# Shaping an antibody around an arginine on RepC

An arginine on a helix of RepC, a replication initiation protein from Rhizobium, met both chains of the starting antibody Fv. The light chain paired with its charge, while the heavy chain hydrogen-bonded to its backbone.

Target: MPDDDIVNVSLPLLRSALVHLSQMVPEVFDHWAVFRSSGGLLCRLCYVNPQVYQEAVEVLGQDLAIVALALTAERNADGSVLNPGGYLRELINRRRQGTLRLSRSLFGMASSIRKVH

Starting Fv: VH: DVQLQESGPSLVKPSQTLSLTCSVTGDIYLVKNPSWIRKFPGNRLEYMGYVNKDGDSVYNPSLKSRISITRDTSKNQYYLDLNSVTTEDTATYYCANVTLTYWGQGTLVTVSA VL: DIVLTQSPATLSVTPGNSVSLSCRASQSVSSILHWYQQKSHESPRLLIKYASYRASGIPSRFRGRGRGTRFRLSINSVETEDFGMYFCQQDSEFDVTFGGGTKLEIK

Backbone model:
């Protein structure tokens, strides 16, 4: 598949991949306009400095940045990321290097959750 | 289908610490990171702050030297401490979820000599 | 801090008529503005989220519009249960603030 990180990311995919966020703040996935506007909420939820998120918006564009932030918040909520600001910076760096694969990560997370209980 | 309930003393003397508890029942996943909000006489609302699952706190800067929000996840209880109160801290205190969708019923705390 | 200024402070209306309440932000909050109703002795009730989306269970006579610094809440054909306080709230970034409120009362 081409390396197009946003084209196939849907609200249903986000709900199924980001299970902790879907339990905690289900309403952010009601509409793309709401999700796109959830940066402040998600930064508070996972304690990310807003300046790091603003850098994400500058480098990734708004739609990819909010997806990156949501992934960061999810991994902080599930305990796999202890430094969410650093994690988001790493996603920004992967974008600058052309190695960022958010949609692939989301599809993998959605598939893995079906298997784990 | 989540219930939040504030509890604590209704009267506190100046210079003391105001201490409140938010108890969460029902669908507790909707209220994992509760916020505290207060309403003053005259209907002014003020967001006070919250604490995340890791104990990191986001406080209203006007309160940052006096406020502490903590939790006991084993009891689904969340605590507000406000130090060195004055009569200007008289208000109804609410807990709510992080999106401010689900609110407790509120508890009036009067600060009076 | 982002200051939200609500106007008017009090709005008197006969049931059946329509009203519009204003909320103005001191700087842009994009669409990150929410509306609450609070009746006497009750907790705030979320009406409108993100400027224009009705919360669950909110009647269609409540409509929100706006973007940036100017927002309005409209109540079409006011009913007797609608009287009370109305607040706007924004939560962009770390800054969570509320407007001063509009009291909707019977004329």
């Amino acid at each position: 598949m081409p390396d197009d990180d946003i084209v196939n990311v849907s609200l249903p995919l986000l709900r199924s991949a980001l299970v902790h966020l879907s339990q905690m703040v289900p309403e952010v996935f009601d509409h793309w306009a709401v999700f796109r506007s959830s940066g402040g909420l998600l930064c508070r939820l996972c304690y990310v400095n807003p300046q790091v998120y603003q850098e994400a918006v500058e480098v990734l564009g708004q739609d990819l940045a909010i997806v990156a932030l949501a992934l960061t918040a999810e991994r902080n909520a599930d305990g796999s990321v202890l430094n969410p600001g650093g994690y988001l910076r790493e996603l920004i760096n992967r974008r600058r290097q052309g190695t960022l694969r958010l949609s692939r990560s989301l599809f993998g997370m959605a598939s893995s959750i079906r298997k784990v209980h | 289908d989540v219930q939040l309930q504030e509890s604590g003393p209704s009267l506190v003397k100046p210079s003391q610490t105001l201490s409140l508890t938010c108890s969460v029942t029902g669908d507790i996943y909707l209220v994992k990171n509760p916020s505290w909000i207060r309403k003053f006489p005259g209907n002014r609302l003020e967001y006070m702050g919250y604490v995340n699952k890791d104990g990191d706190s986001v406080y209203n800067p006007s309160l940052k030297s006096r406020i502490s929000i903590t939790r006991d996840t084993s009891k689904n209880q969340y605590y507000l401490d406000l130090n060195s109160v004055t009569t200007e801290d008289t208000a109804t205190y609410y807990c709510a979820n992080v999106t401010l969708t689900y609110w407790g019923q509120g508890t009036l705390v009067t600060v009076s000599a | 801090d982002i200051v939200l200024t609500q106007s008017p402070a009090t709005l008197s209306v006969t049931p059946g008529n329509s009203v519009s309440l204003s909320c103005r932000a001191s700087q842009s909050v994009s669409s990150i503005l929410h509306w609450y109703q609070q009746k006497s002795h009750e907790s705030p009730r979320l009406l409108i989220k993100y400027a224009s989306y009705r919360a669950s269970g909110i009647p269609s006579r409540f409509r929100g519009r706006g973007r940036g610094t100017r927002f309005r809440l409209s109540i079409n054909s006011v009913e007797t249960e609608d009287f009370g306080m109305y607040f706007c709230q924004q939560d962009s970034e770390f800054d969570v603030t509320f407007g001063g409120g509009t009291k909707l009362e019977i004329k």

All structures and binding outcomes here were computed, not measured. H: and L: mark the antibody's heavy and light chains, each numbered sequentially, and unprefixed residues belong to RepC. Each candidate was built from and compared with the parent, the best design so far.

## H:Val98→Ile

H:Val98 in CDR-H3 rested against Leu41 and Leu45. With isoleucine, predicted affinity rose, and this candidate became the parent. The longer side chain kept both leucines and reached Arg44, probably filling this hydrophobic patch better.

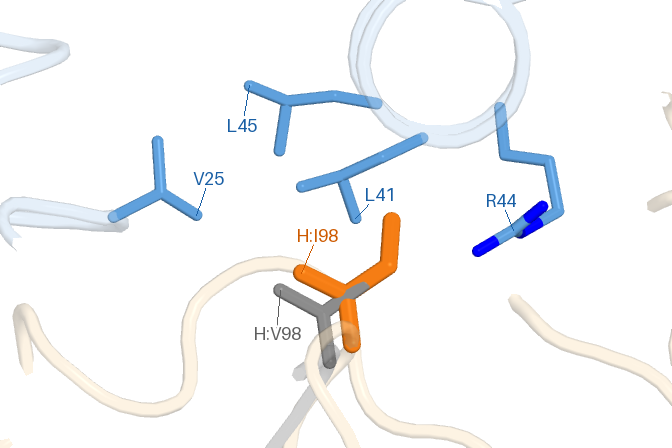
H:Val98→Ile beside Leu41, Arg44 and Leu45, with the old side chain gray, the new one orange and target residues blue. In every panel, a dashed line is a polar contact in that particular model; the discussion ignores those that don't recur across predictions.

## H:Lys53→Leu and L:Glu93→Thr

H:Lys53 in CDR-H2 touched Ala77 and hydrogen-bonded to Asn76's backbone, while the backbone of L:Glu93 in CDR-L3 bonded to Arg44. Predicted affinity fell sharply. The antibody shifted, leucine met Tyr47, and threonine only grazed Gly40 and Arg44. Losing polar anchors on both chains may have loosened the fit.

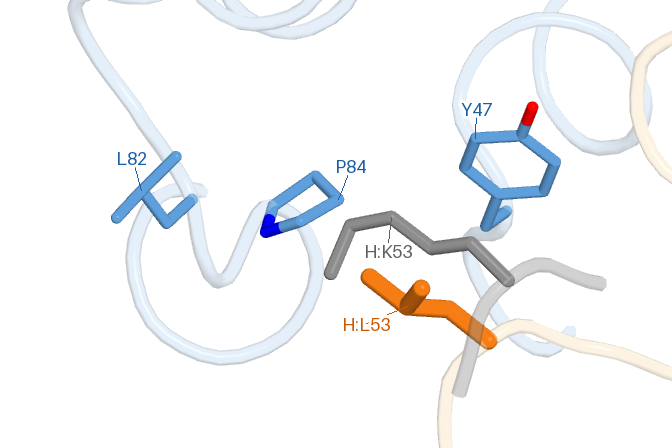
H:Lys53→Leu near Tyr47, Leu82 and Pro84, with the old binder overlaid on the new pose.

## H:Asn33→Leu and L:Ile32→Lys

H:Asn33 in CDR-H1 touched Leu45 and bonded to its backbone, and L:Ile32 in CDR-L1 lay against Ser37. The pair gave much lower predicted affinity. Both replacements kept their neighbors, but leucine could not make the hydrogen bond, and H:Asp54 lost its bond to Asn76. Lysine's unpaired charge may also have been costly.

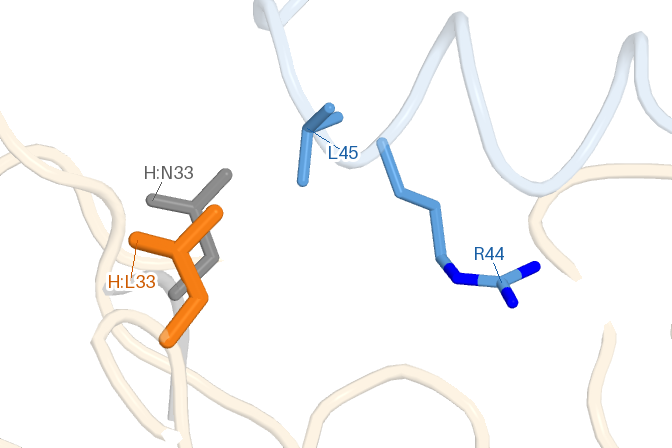
H:Asn33→Leu beside Arg44 and Leu45.

## H:Lys53→Thr and L:Phe94→Tyr

H:Lys53 held Asn76 and Ala77, while L:Phe94 in CDR-L3 contacted Cys43, Arg44 and Pro50. Predicted affinity dropped. Threonine, probably too short, hardly reached Asn76. Tyrosine lost touch with Arg44, as did L:Glu93's backbone, so either change could have been responsible.

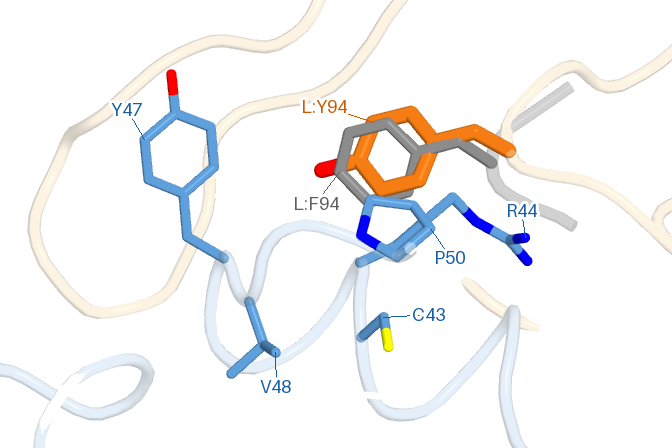
L:Phe94→Tyr among Cys43, Arg44, Tyr47 and Pro50.

## H:Asp56→Asn and H:Val58→Asp

Both CDR-H2 residues leaned on Tyr47. Predicted affinity was higher, making this the new parent. Asparagine kept that contact, aspartate nearly let go, and H:Ser57's backbone gained a hydrogen bond to Tyr47. That bond may have outweighed the Arg44 contacts lost by L:Glu93 and L:Phe94.

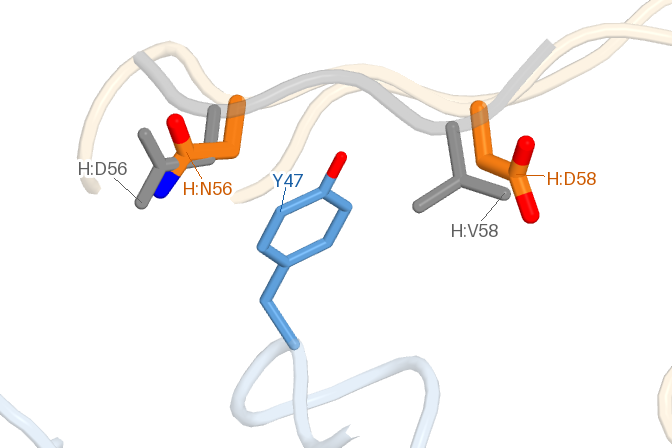
H:Asp56→Asn and H:Val58→Asp beside Tyr47.

## H:Asp54→Asn and L:Tyr53→Phe

H:Asp54 in CDR-H2 now only brushed Asn76, and L:Tyr53 in CDR-L2 covered His31 and Val34. Predicted affinity was essentially unchanged, so the parent stayed. Asparagine bonded to Asn76, while H:Lys53 moved its bond to Ala77's backbone. Phenylalanine kept the ring contacts and added Ala33, suggesting the hydroxyl was dispensable.

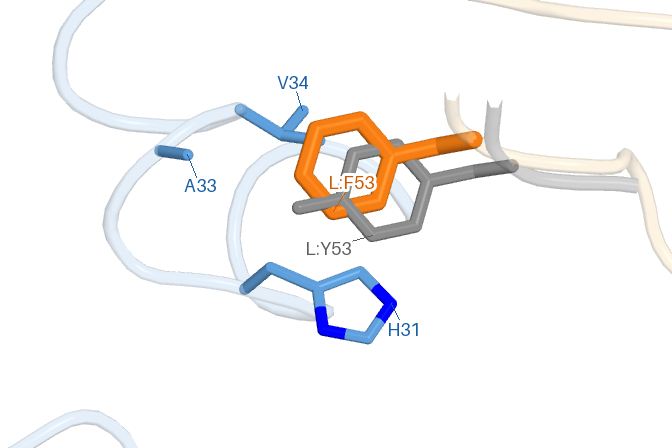
L:Tyr53→Phe against His31, Ala33 and Val34.

## H:Ser57→Arg

H:Ser57 bonded to Tyr47 through its backbone. Arginine lowered predicted affinity steeply. That bond vanished, along with H:Tyr50's hold on Arg44 and H:Asn33's contact with Leu45. The bulky, charged side chain may have disturbed how CDR-H2 sat.

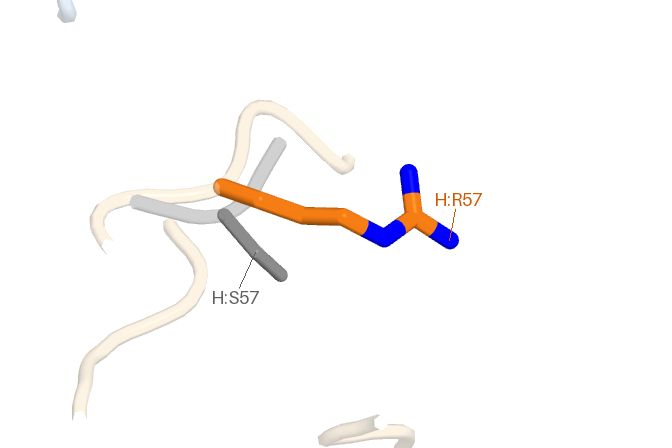
H:Ser57→Arg, with no target residue close enough to be drawn.

## L:Tyr50→Leu and L:Tyr53→Asp

These CDR-L2 tyrosines lay over His31, Val34 and Ser37. Predicted affinity came out far lower. Leucine retained only Val34, and aspartate scarcely met His31. Broad rings probably cover this helix face better than smaller side chains.

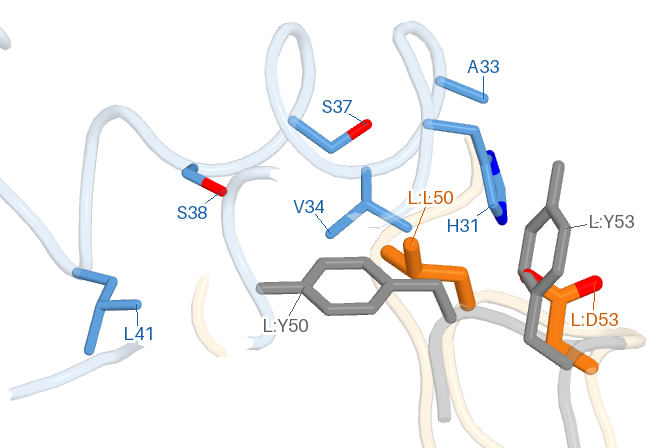
L:Tyr50→Leu and L:Tyr53→Asp near His31, Val34 and Ser37.

## H:Tyr29→Trp and L:Ile32→Leu

H:Tyr29 in CDR-H1 touched Gln23 and bonded to His117's backbone, and L:Ile32 met Ser37. Predicted affinity held about level, and the parent was kept. Tryptophan spread across His20, Gln23 and Met24, perhaps offsetting the lost bond, while leucine preserved the Ser37 contact.

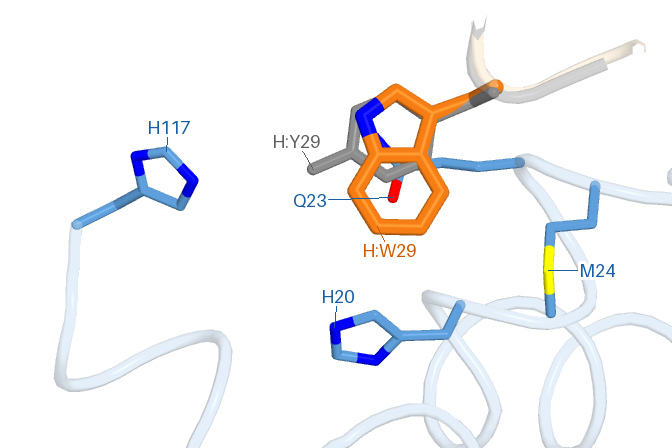
H:Tyr29→Trp near His20, Gln23, Met24 and His117.

## H:Leu30→Met and H:Asn52→Gln

H:Leu30 in CDR-H1 sat against Pro26, and H:Asn52 in CDR-H2 skimmed the stretch from Arg44 to Tyr47. Predicted affinity declined. Neither longer replacement found a stable contact, and the antibody shifted, trading the backbone bonds made by H:Tyr50 and H:Lys53 for others. The extra length may have fitted poorly.

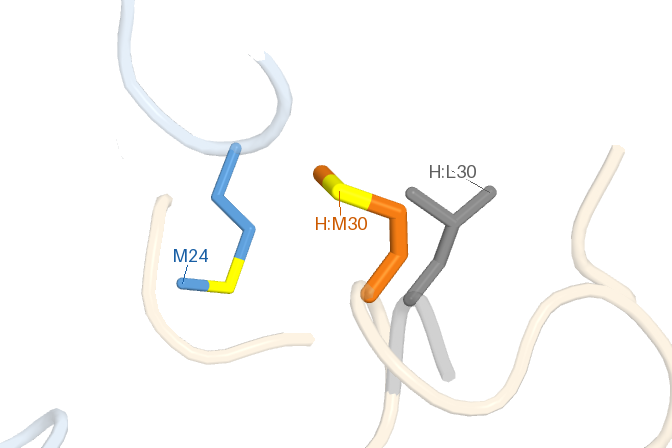
H:Leu30→Met near Met24, with the old binder overlaid on the new pose.

## H:Tyr29→Gln and L:Tyr53→His

The heavy-chain tyrosine engaged Gln23 and His117, and the light-chain one His31 and Val34. The candidate had lower predicted affinity. Glutamine kept only Gln23. Histidine retained both neighbors and hydrogen-bonded to His31, apparently too little compensation for replacing the larger rings.

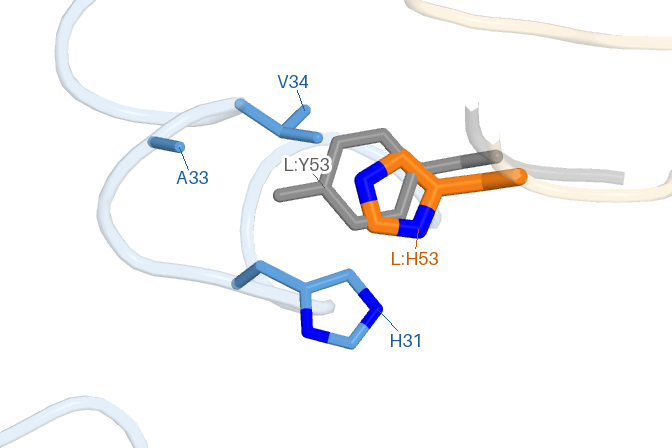
L:Tyr53→His, from the paired change, beside His31, Ala33 and Val34.

## L:Tyr53→His alone

Here only the tyrosine over His31 and Val34 was replaced. Predicted affinity again fell. Histidine touched the same residues without the hydrogen bond, so a smaller, more polar ring seems less suited to this spot.

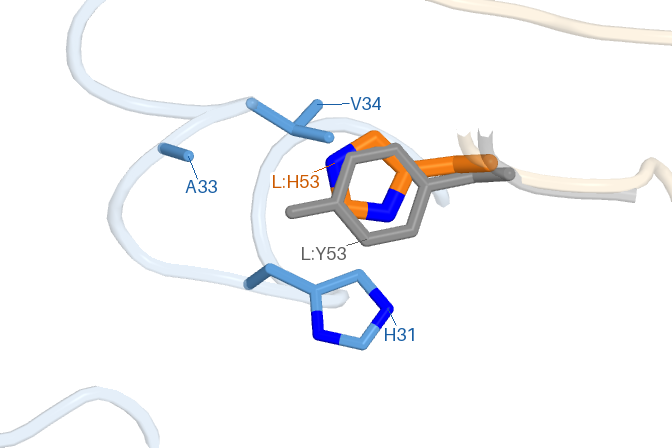
L:Tyr53→His alone beside His31, Ala33 and Val34.

## H:Tyr29→Gly and L:Val96→Asp

H:Tyr29 reached Gln23 and His117, whereas L:Val96 in CDR-L3 was only just touching Arg44. A large loss of predicted affinity followed. Aspartate formed a salt bridge with Arg44, but glycine made no lasting contact. H:Leu30 left Pro26, and the bonds from H:Tyr50 to Arg44 and H:Thr99 to Glu27 disappeared. Either a more flexible CDR-H1 or the added charge could have unsettled them.

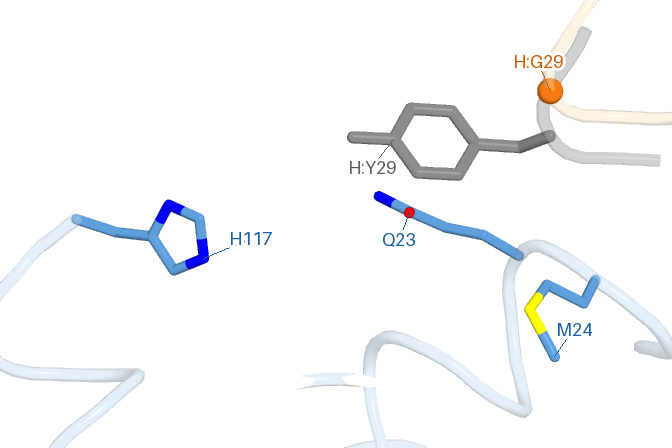
H:Tyr29→Gly near Gln23, Met24 and His117.

## H:Tyr29→Phe and L:Tyr50→Lys

H:Tyr29 bordered Gln23 and His117, while L:Tyr50 lay on Val34 and Ser37. Predicted affinity plunged. No reliable binding arrangement emerged, so contacts cannot explain the result, though lysine is chemically a poor substitute for a ring against valine.

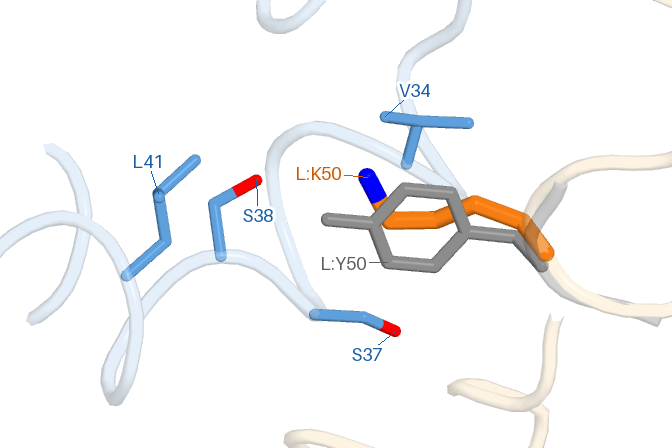
L:Tyr50→Lys near Val34 and Ser37, with the variant overlaid on the parent's pose.

## H:Asn33→Ser and H:Asn52→Thr

H:Asn33 touched Leu45, and H:Asn52 lightly brushed Arg44 through Tyr47. Predicted affinity improved, and the changes were kept. Serine drew back from Leu45 while threonine settled against Tyr47, although H:Lys53 packed less against Asn76. Compact side chains may let these loops seat better, but neither change was tested alone.

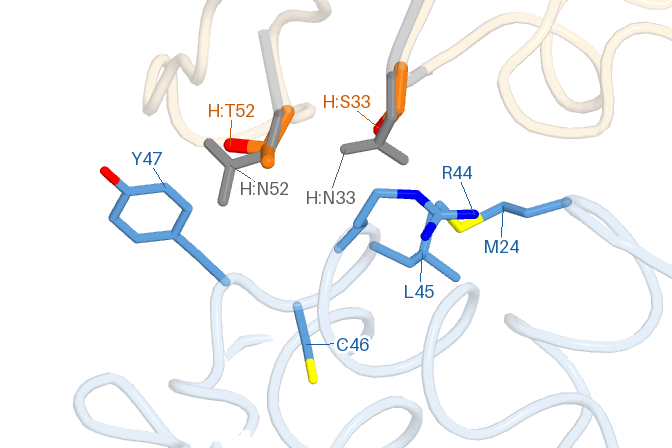
H:Asn52→Thr and H:Asn33→Ser near Arg44, Leu45 and Tyr47.

## The resulting Fv

That candidate was the best overall, with a confidently modelled interface and far higher predicted affinity than the start. It carried H:Asn33→Ser, H:Asn52→Thr, H:Asp56→Asn, H:Val58→Asp and H:Val98→Ile.

Final Fv: VH: DVQLQESGPSLVKPSQTLSLTCSVTGDIYLVKSPSWIRKFPGNRLEYMGYVTKDGNSDYNPSLKSRISITRDTSKNQYYLDLNSVTTEDTATYYCANITLTYWGQGTLVTVSA VL: DIVLTQSPATLSVTPGNSVSLSCRASQSVSSILHWYQQKSHESPRLLIKYASYRASGIPSRFRGRGRGTRFRLSINSVETEDFGMYFCQQDSEFDVTFGGGTKLEIK

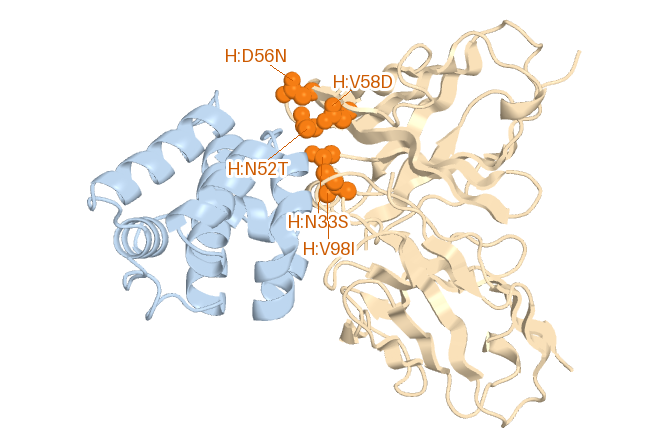
The final complex, with RepC pale blue, the antibody pale orange and changed side chains as orange spheres.

## What RepC wants from a binder

The predictions favor surrounding Arg44 with the acid of L:Asp91, the hydrogen-bonding ring of H:Tyr50 and the hydrophobic H:Ile98, which also covers Leu41 and Leu45. They favor compact polar residues at H:33, H:52, H:56 and H:57, along Leu45 and Tyr47, and large aromatics at L:50 and L:53, over Val34. An aromatic at H:29 and leucine at H:30 suit the Gln23–Pro26 edge.

The best model also retained polar links from H:Lys53 to Asn76, H:Thr99 to Glu27 and L:Lys49 to Asp30, though the latter two positions were never varied.

The clearest changes to avoid are arginine at H:57 and histidine at L:53. Paired changes also caution against shortening H:Lys53, lengthening H:30 and H:52, or removing the other rings. Even a new salt bridge did not rescue predicted affinity when established contacts were lost.